# Designing a minibinder for FliE

The target is the flagellar hook-basal body complex protein FliE, from Clostridia.

Target sequence: MTITPINTTEILNSVLKSQNVEKESENFIPFEDMLKEAVQNVTETDASVQVDAIKIATGDTDALHALTIDMAKADLAIQTLVQVRNKALEAYNEIMRITL

Starting binder: QLLLILRRRRRRFRKLLKILRKSKKIFKKIKKKVDDDGDDDDDDVVAVAESILSIFSEAEEVAAAKI

The predicted pose of the binder on its target:
């Protein structure tokens, strides 16, 4: 279909199930879409942080509240990217353990 | 206040960059091992690994730009 994410995304709602991804199968395939999405999310949330910072620099101190929220979102986006990377490493360990 | 927050943001991206670089090295080893050990008809596995490496490289560039 569209390479990976659409139709198989619905099957890979198992990524949301997470149990299928965690199994011994070819976990690399789901990680491609997850990594791509996580990178985009990091970029988007960081852009919001930068906008908030500019507002504060120009005297809009009301943006301090938004900055705090947007920093939390950006932090979560980075944590998600790291979690996806950790899952890929777990799949790697399974492969190395099996073959060696 | 604002300065402290921005420094924390940079520190987080610097940390992410280190993680991404390490991940690229590990995944290159995985790809090489699969390529050496697998039958040559495992092109789908190699293609996925190359795509993941490309995404790590893109993420590395994004993180480096934020520092």
């Amino acid at each position: 279909m569209t390479i990976t994410p659409i139709n198989t995304t619905e099957i890979l709602n198992s990524v949301l199930k997470s149990q299928n991804v965690e199994k011994e199968s070819e976990n690399f395939i789901p990680f491609e879409d997850m990594l791509k999405e996580a990178v985009q999310n990091v970029t988007e949330t960081d852009a919001s942080v930068q906008v908030d910072a500019i507002k504060i620099a120009t005297g809009d101190t009301d943006a301090l509240h938004a900055l705090t929220i947007d920093m939390a979102k950006a932090d979560l986006a980075i944590q998600t990217l790291v979690q996806v990377r950790n899952k890929a490493l777990e799949a790697y360990n399974e492969i190395m353990r099996i073959t060696l | 206040q604002l300065l402290l927050i921005l420094r924390r943001r940079r520190r987080r991206f610097r940390k992410l960059l280190k993680i991404l670089r390490k991940s690229k090295k590990i995944f290159k080893k995985i790809k090489k091992k699969v390529d050496d050990d697998g039958d040559d008809d495992d092109d789908d596995v190699v293609a996925v690994a190359e795509s993941i490496l490309s995404i790590f490289s893109e993420a590395e560039e994004v993180a480096a730009a934020k520092i």

All structures and binding effects here are computed, not measured, and may be mistaken.

## Round 1

Problem: In the binder's first helix, Ile30 rests on target Tyr92 and Lys33 on target Met96. Do Ile30Arg and Lys33Ile weaken or strengthen the predicted association?

Solution: They weaken it. Arg30 keeps Tyr92 and hydrogen-bonds to target Asn93, but Ile33 finds no lasting partner, and binder Ser51 loses its packing against target Glu32. The new bond apparently cannot offset the losses. The starting binder remains the parent sequence, which changes only when a variant improves on it.

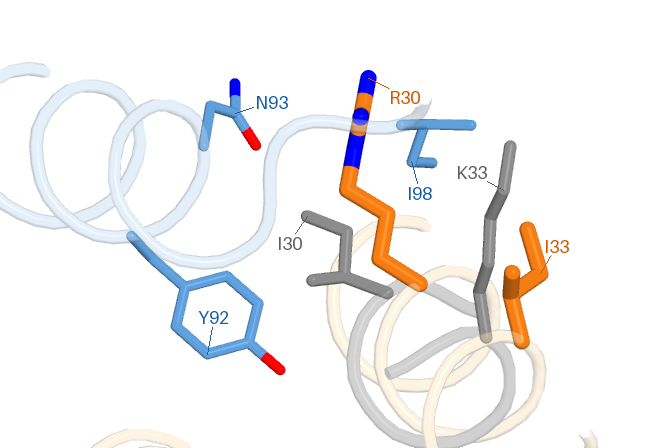
Ile30Arg and Lys33Ile near target Tyr92, Asn93 and Ile98, with the old binder laid onto the new pose (old side chains gray, new orange, target residues blue). Throughout, dashed lines are the polar contacts of just the one model drawn; a bond that most other predictions lack is treated as absent in the text.

## Round 2

Problem: Binder Lys66, in the second helix, forms a salt bridge with target Asp46. Does Lys66Tyr reduce the binder's hold?

Solution: Yes, the predicted hold is reduced. The tyrosine cannot be placed reliably, but losing the positive charge opposite Asp46 is a plausible cause.

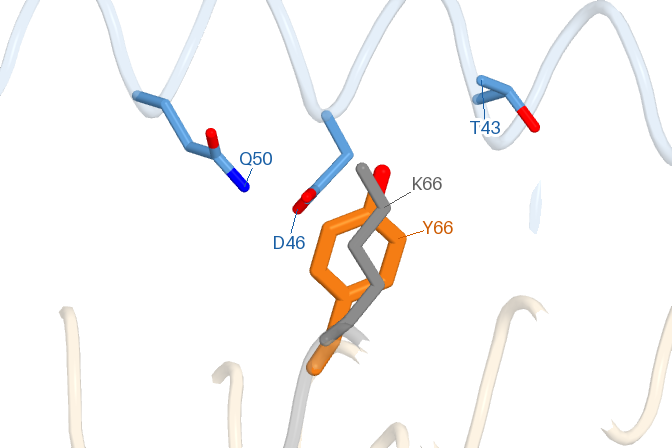
Lys66Tyr beside target Thr43, Asp46 and Gln50.

## Round 3

Problem: Binder Ala59 sits against target Val39. Is binding tighter, looser or the same with Ala59Val?

Solution: Looser, as modelled. Val59 still meets Val39, while binder Arg9 loses target Met71. The branched side chain may nudge the helices out of position.

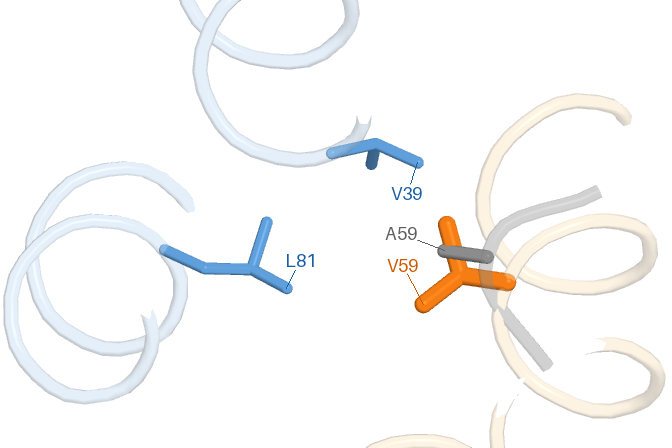
Ala59Val with target Val39 and Leu81.

## Round 4

Problem: Binder Leu16 lies against target Ile78 and Leu81, Phe27 grazes target Ala88, and Lys33 meets target Met96. Do Leu16Ala, Phe27Leu and Lys33Arg make a better, worse or equivalent binder?

Solution: A far worse predicted binder, with no dependable pose. Shrinking two hydrophobic side chains probably removes packing, though no single edit can be blamed.

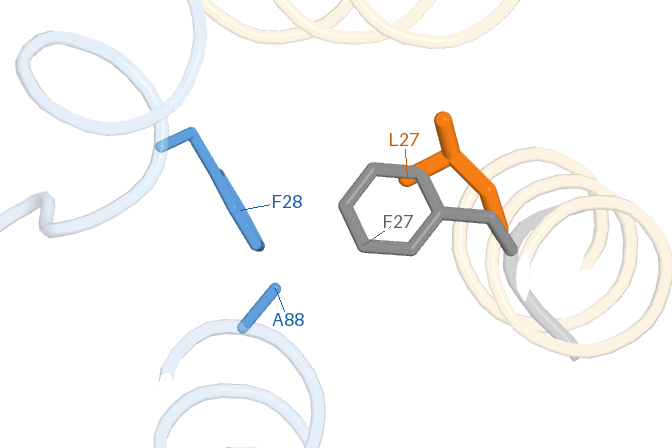
Phe27Leu, laid onto the parent's pose, near target Phe28 and Ala88.

## Round 5

Problem: Binder Phe13 covers target Val42, Asp46 and Ile78. Would Phe13Ile be preferred over the parent sequence?

Solution: No, the parent is predicted to bind better. Ile13 only brushes Asp46, binder Leu16 loses target Leu81, and binder Ile19 loses target Arg85. The broad ring seems to seat this whole stretch of helix.

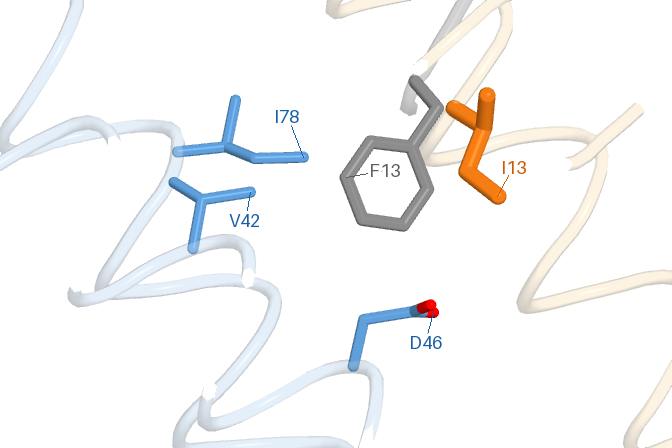
Phe13Ile among target Val42, Asp46 and Ile78.

## Round 6

Problem: Binder Ser23 hydrogen-bonds to target Arg85. What's the likely effect of Ser23Tyr?

Solution: Likely a large loss in binding. The resulting arrangement is uncertain, but a bulky ring probably cannot fit where serine's small hydroxyl meets the arginine.

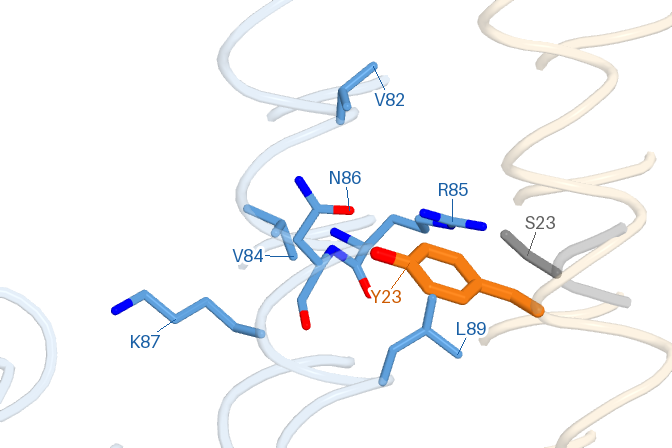
Ser23Tyr, laid onto the parent's pose, near target Arg85, Asn86 and Leu89.

## Round 7

Problem: Binder Leu16 nestles against target Ile78 and Leu81. Does Leu16Val weaken or strengthen the association?

Solution: It weakens the computed association and leaves the new contacts unresolved. Valine is also hydrophobic, but may be too short to reach this patch.

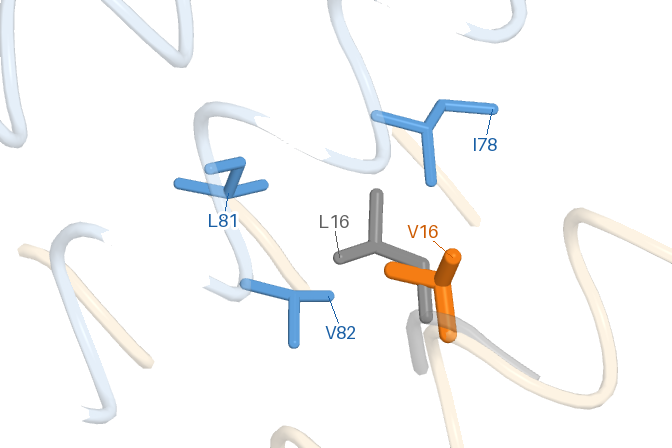
Leu16Val facing target Ile78, Leu81 and Val82.

## Round 8

Problem: Binder Leu2 contacts target Ala53 and Ile56, while Ser51 hydrogen-bonds to target Glu32. Do Leu2Lys and Ser51Thr reduce the hold?

Solution: Yes, the modelled hold is reduced. Lys2 merely skims target Ala53 and Ala57, and Thr51 touches Glu32 without the hydrogen bond. Either the charge on a nonpolar patch or the missing bond could be responsible.

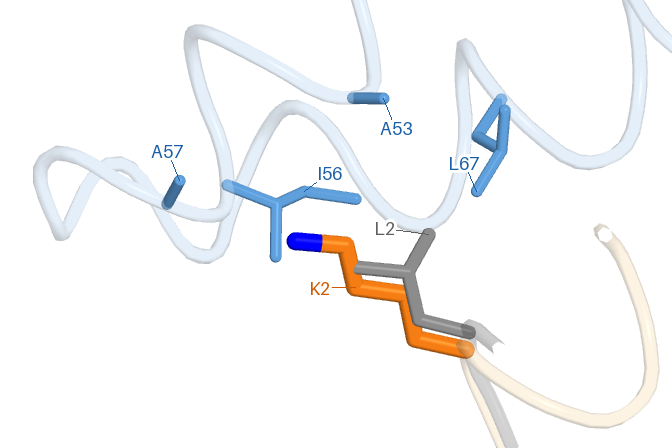
Leu2Lys near target Ala53, Ile56, Ala57 and Leu67.

## Round 9

Problem: Binder Lys66 leans on target Asp46 and pairs with its charge. Give a verdict on Lys66Arg: tighter, looser or the same?

Solution: Tighter, by prediction. Arg66 keeps the salt bridge, and its guanidinium group may meet the carboxylate with better geometry. Lys66Arg joins the parent sequence.

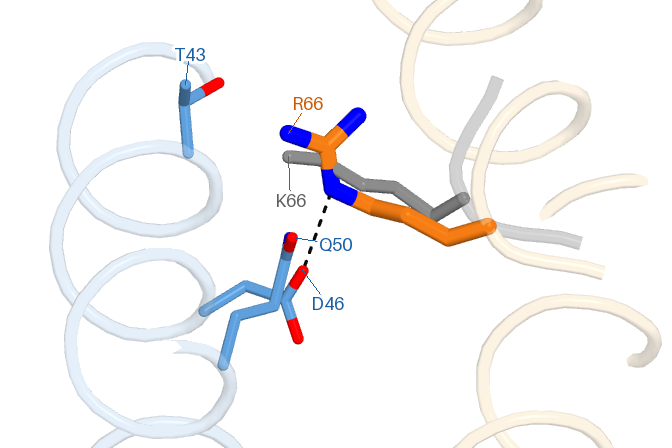
Lys66Arg beside target Thr43, Asp46 and Gln50.

## Round 10

Problem: Binder Leu20 has no stable target partner, and Val48 rests on target Phe28. Evaluate Leu20Met with Val48Met: better, worse or equivalent?

Solution: A better predicted binder. Met20 reaches target Arg85, while Met48 leaves Phe28 and grazes target Tyr92. Binder Glu58 takes over from Ala59 against target Val39. Flexible methionine lying along Arg85 may explain the gain, but neither edit is tested alone. Both are carried forward.

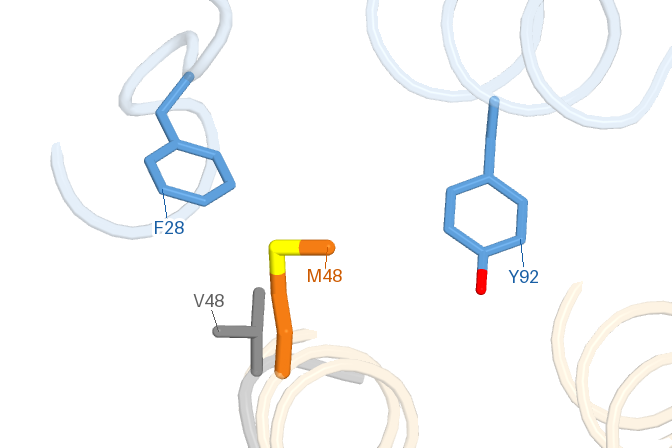
Val48Met with target Phe28 and Tyr92.

## Round 11

Problem: Binder Phe13 covers target Val42, Asp46 and Ile78, Lys22 brushes target Arg85, and Phe27 now meets target Leu89 and Tyr92. Would Phe13Leu, Lys22Pro and Phe27Met be preferred over the parent sequence?

Solution: No, the parent is expected to bind far better. No trustworthy pose emerges. Proline may disrupt the first helix, and two aromatic rings disappear at once.

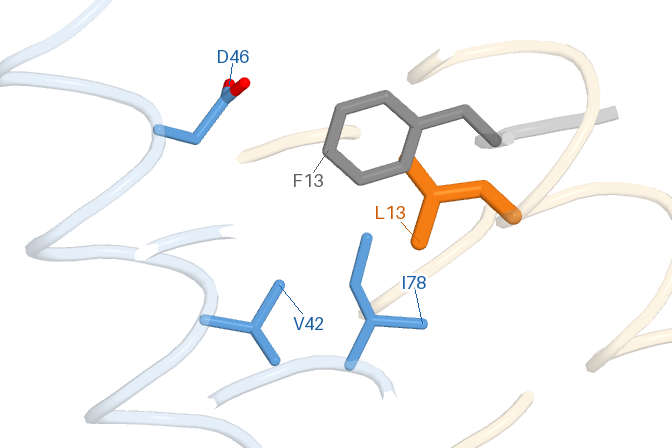
Phe13Leu among target Val42, Asp46 and Ile78.

## Round 12

Problem: Binder Leu6 grazes target Ala53, Ser51 hydrogen-bonds to target Glu32, and Arg66 pairs with target Asp46. What's the likely effect of Leu6Phe, Ser51Ala and Arg66Lys?

Solution: Likely a loss in binding. Phe6 settles onto Ala53 as binder Leu2 leaves it, Ala51 touches Glu32 without bonding, and Lys66 keeps the salt bridge. Undoing the arginine edit and removing serine's hydroxyl may both contribute.

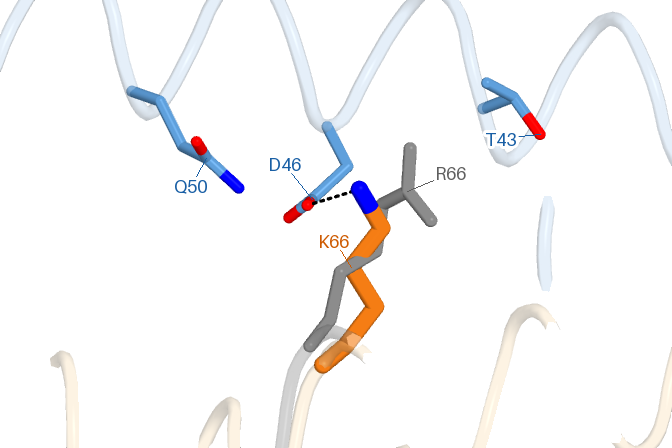
Arg66Lys beside target Thr43, Asp46 and Gln50.

## Round 13

Problem: Binder Ile5 contacts target Leu67 and Met71, Phe27 meets target Leu89 and Tyr92, and Ala59 skims target Val39 and Leu81. Do Ile5Gln, Phe27Trp and Ala59Gly weaken or strengthen the association?

Solution: Neither: predicted binding is about the same, and the parent sequence stays. Trp27 adds target Ala88, Gln5 keeps only Leu67, and Gly59 brushes Val39. Binder Met20 and Val34 lose target Arg85 and Met96, respectively. Gains and losses may cancel.

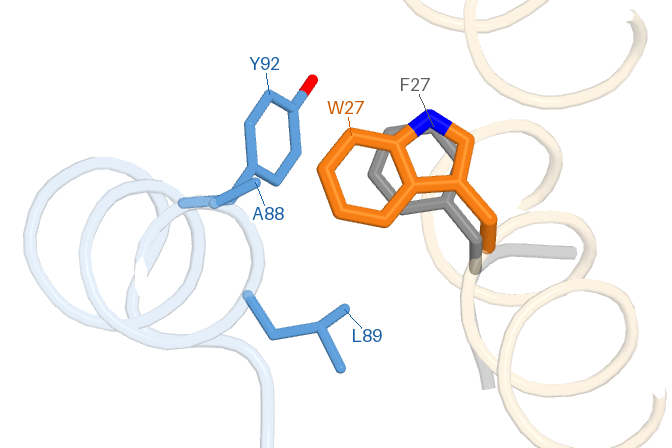
Phe27Trp with target Ala88, Leu89 and Tyr92.

## Round 14

Problem: Binder Lys33 now grazes target Ile98 and Thr99, Ile55 lies across target Glu32, Leu35 and Lys36, and Glu58 meets target Val39. Do Lys33Arg, Ile55Val and Glu58Pro reduce the hold?

Solution: Yes, the predicted hold slackens. Arg33 skims Ile98 and Val55 keeps its partners, but Pro58 loses Val39, and binder Ser51 no longer bonds to Glu32. Proline may distort the second helix, outweighing new contacts from binder Phe27 and Ile52 to target Ala88 and Phe31, respectively.

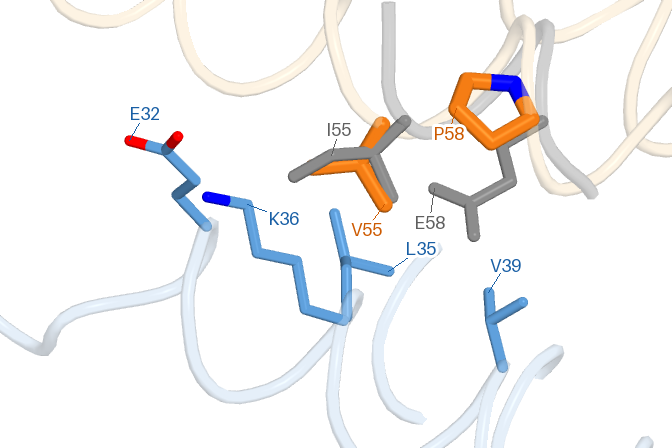
Ile55Val and Glu58Pro along target Glu32, Leu35, Lys36 and Val39.

## Round 15

Problem: Binder Gln1 has no steady partner, Leu2 meets target Ala53 and Ala57, and Ile5 contacts target Leu67 and Met71. Is binding tighter, looser or the same with Gln1Arg, Leu2Gln and Ile5Arg?

Solution: Looser, as computed. Arg1 stays unengaged, Gln2 only brushes target Ala53 and Ile56, and Arg5 loses Met71, although binder Met48 settles onto target Tyr92. Polar side chains seem poorly suited to the hydrophobic surface facing this end of the binder.

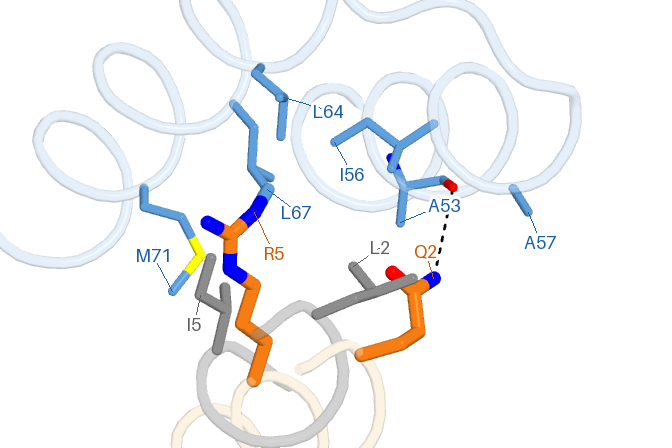
Ile5Arg and Leu2Gln near target Ala53, Ile56, Leu67 and Met71.

## Round 16

Problem: Binder Arg9 forms a salt bridge with target Asp46 and lies along target Gln50 and Met71, while Lys22 grazes target Arg85. Evaluate Arg9Asn with Lys22Phe: better, worse or equivalent?

Solution: A far worse predicted binder. Asn9 retains only Met71, Phe22 still just grazes Arg85, and binder Arg66 picks up Gln50. The lost salt bridge is the likeliest cause, though the edits are not separated.

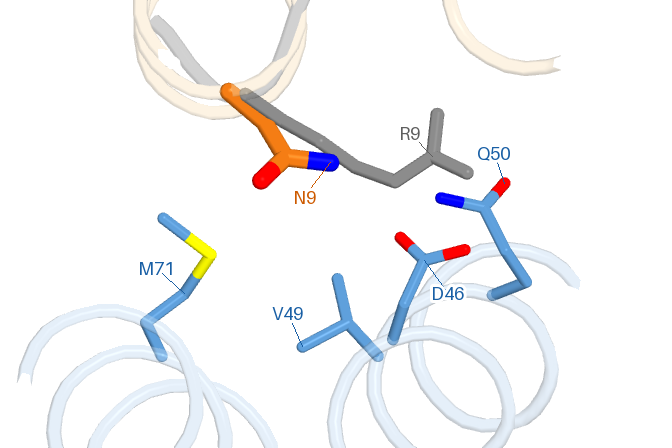
Arg9Asn among target Asp46, Val49, Gln50 and Met71.

## Round 17

Problem: Binder Ile26, Ile52 and Glu58 rest on target Leu89, Leu35 and Val39, respectively. Would Ile26Met, Ile52Asp and Glu58Asp be preferred over the parent sequence?

Solution: No, the parent's predicted binding is far better. The variant's placement is uncertain. Burying aspartate's charge against Leu35 is probably costly, though the other edits may contribute.

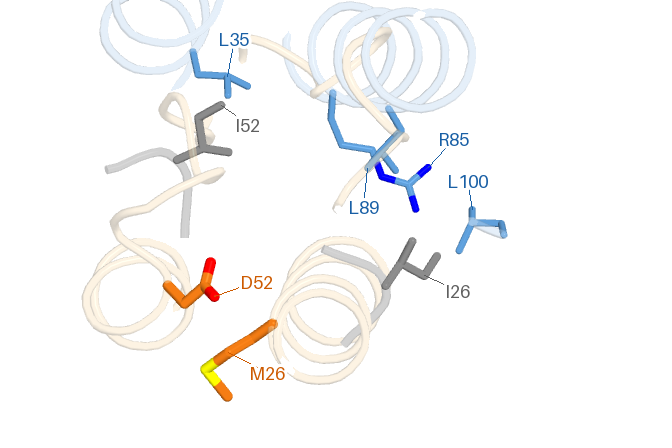
Ile26Met and Ile52Asp, laid onto the parent's pose, near target Leu35, Arg85, Leu89 and Leu100.

## Round 18

Problem: Binder Ala59 lightly touches target Val39 and Leu81, and Arg66 pairs with target Asp46. What's the likely effect of Ala59Phe and Arg66Tyr?

Solution: Likely a large loss in binding. Phe59 presses on target Val39 and Val42 as binder Glu58 loses Val39. Tyr66 meets target Asp46 and Gln50 without a salt bridge. Crowding and lost charge would fit the earlier single edits at these positions.

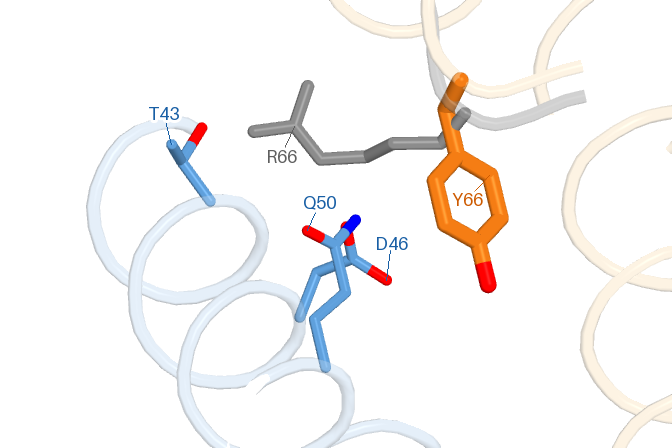
Arg66Tyr beside target Thr43, Asp46 and Gln50.

## Round 19

Problem: Binder Ile5 contacts target Leu67 and Met71, Leu6 grazes target Ala53, and Ile30 rests on target Tyr92. Do Ile5Met, Leu6Phe and Ile30Leu weaken or strengthen the association?

Solution: They strengthen the predicted association, and all are kept. Met5 retains its partners, Phe6 spans Ala53, Leu67 and Met71, and Leu30 adds target Met96. Binder Leu2 trades Ala53 for target Leu64. Broader hydrophobic packing probably helps, but no edit earns sole credit, and Phe6 also appears in the losing variant of round 12.

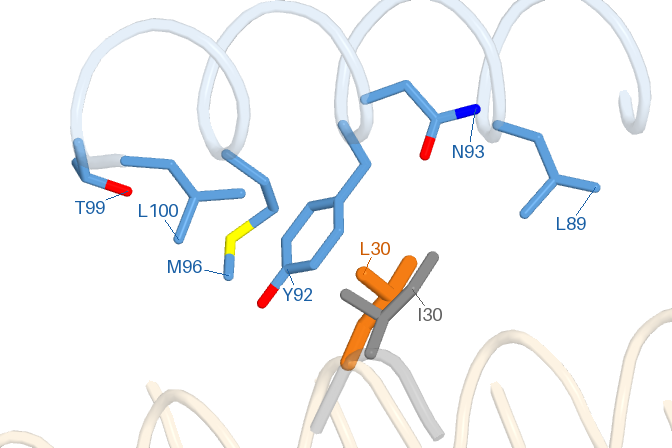
Ile30Leu near target Leu89, Tyr92, Asn93 and Met96.

## What FliE wants from a binder

The best design comes from round 19 and carries Ile5Met, Leu6Phe, Leu20Met, Ile30Leu, Val48Met and Lys66Arg. It is predicted to bind far better than the start, with a confidently modelled interface.

Final binder: QLLLMFRRRRRRFRKLLKIMRKSKKIFKKLKKKVDDDGDDDDDDVVAMAESILSIFSEAEEVAAARI

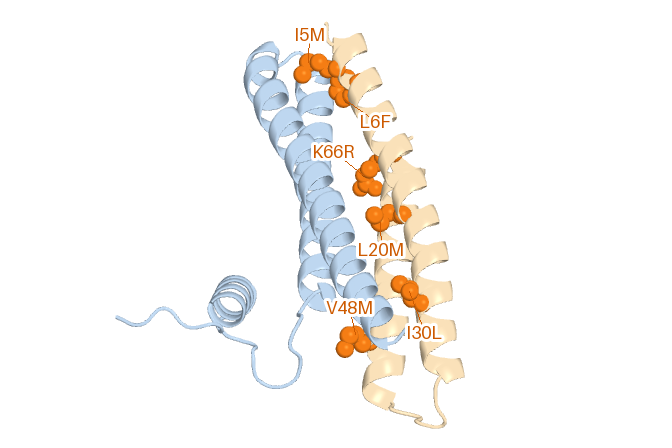
The final complex, with the target pale blue, the binder pale orange and side chains that differ from the start as orange spheres.

The predictions favor a long hydrophobic face on the binder's first helix. Leu2, Met5 and Phe6 cover the patch around target Ile56, Leu67 and Met71. In the middle, aromatic Phe13 and full-length Leu16 meet target Ile78. Further along, Met20 lies against target Arg85, and Ile26, Phe27 and Leu30 cover target Leu89, Tyr92 and Met96. From the second helix, Ile52, Ile55 and Phe56 gather around target Leu35.

They also favor well-placed polar partners: arginines at binder positions 9 and 66 for target Asp46, and small serines at 23 and 51 for target Arg85 and Glu32. Binder Arg12 pairs with target Asp75, though it is never varied.

Single edits argue against smaller branched residues at binder positions 13 and 16, added bulk at 23 or 59, and losing the charge at 66. Combined edits suggest, less firmly, avoiding helix prolines, polar residues at 2, 5 and 52, and the loss of Arg9 or Ser51.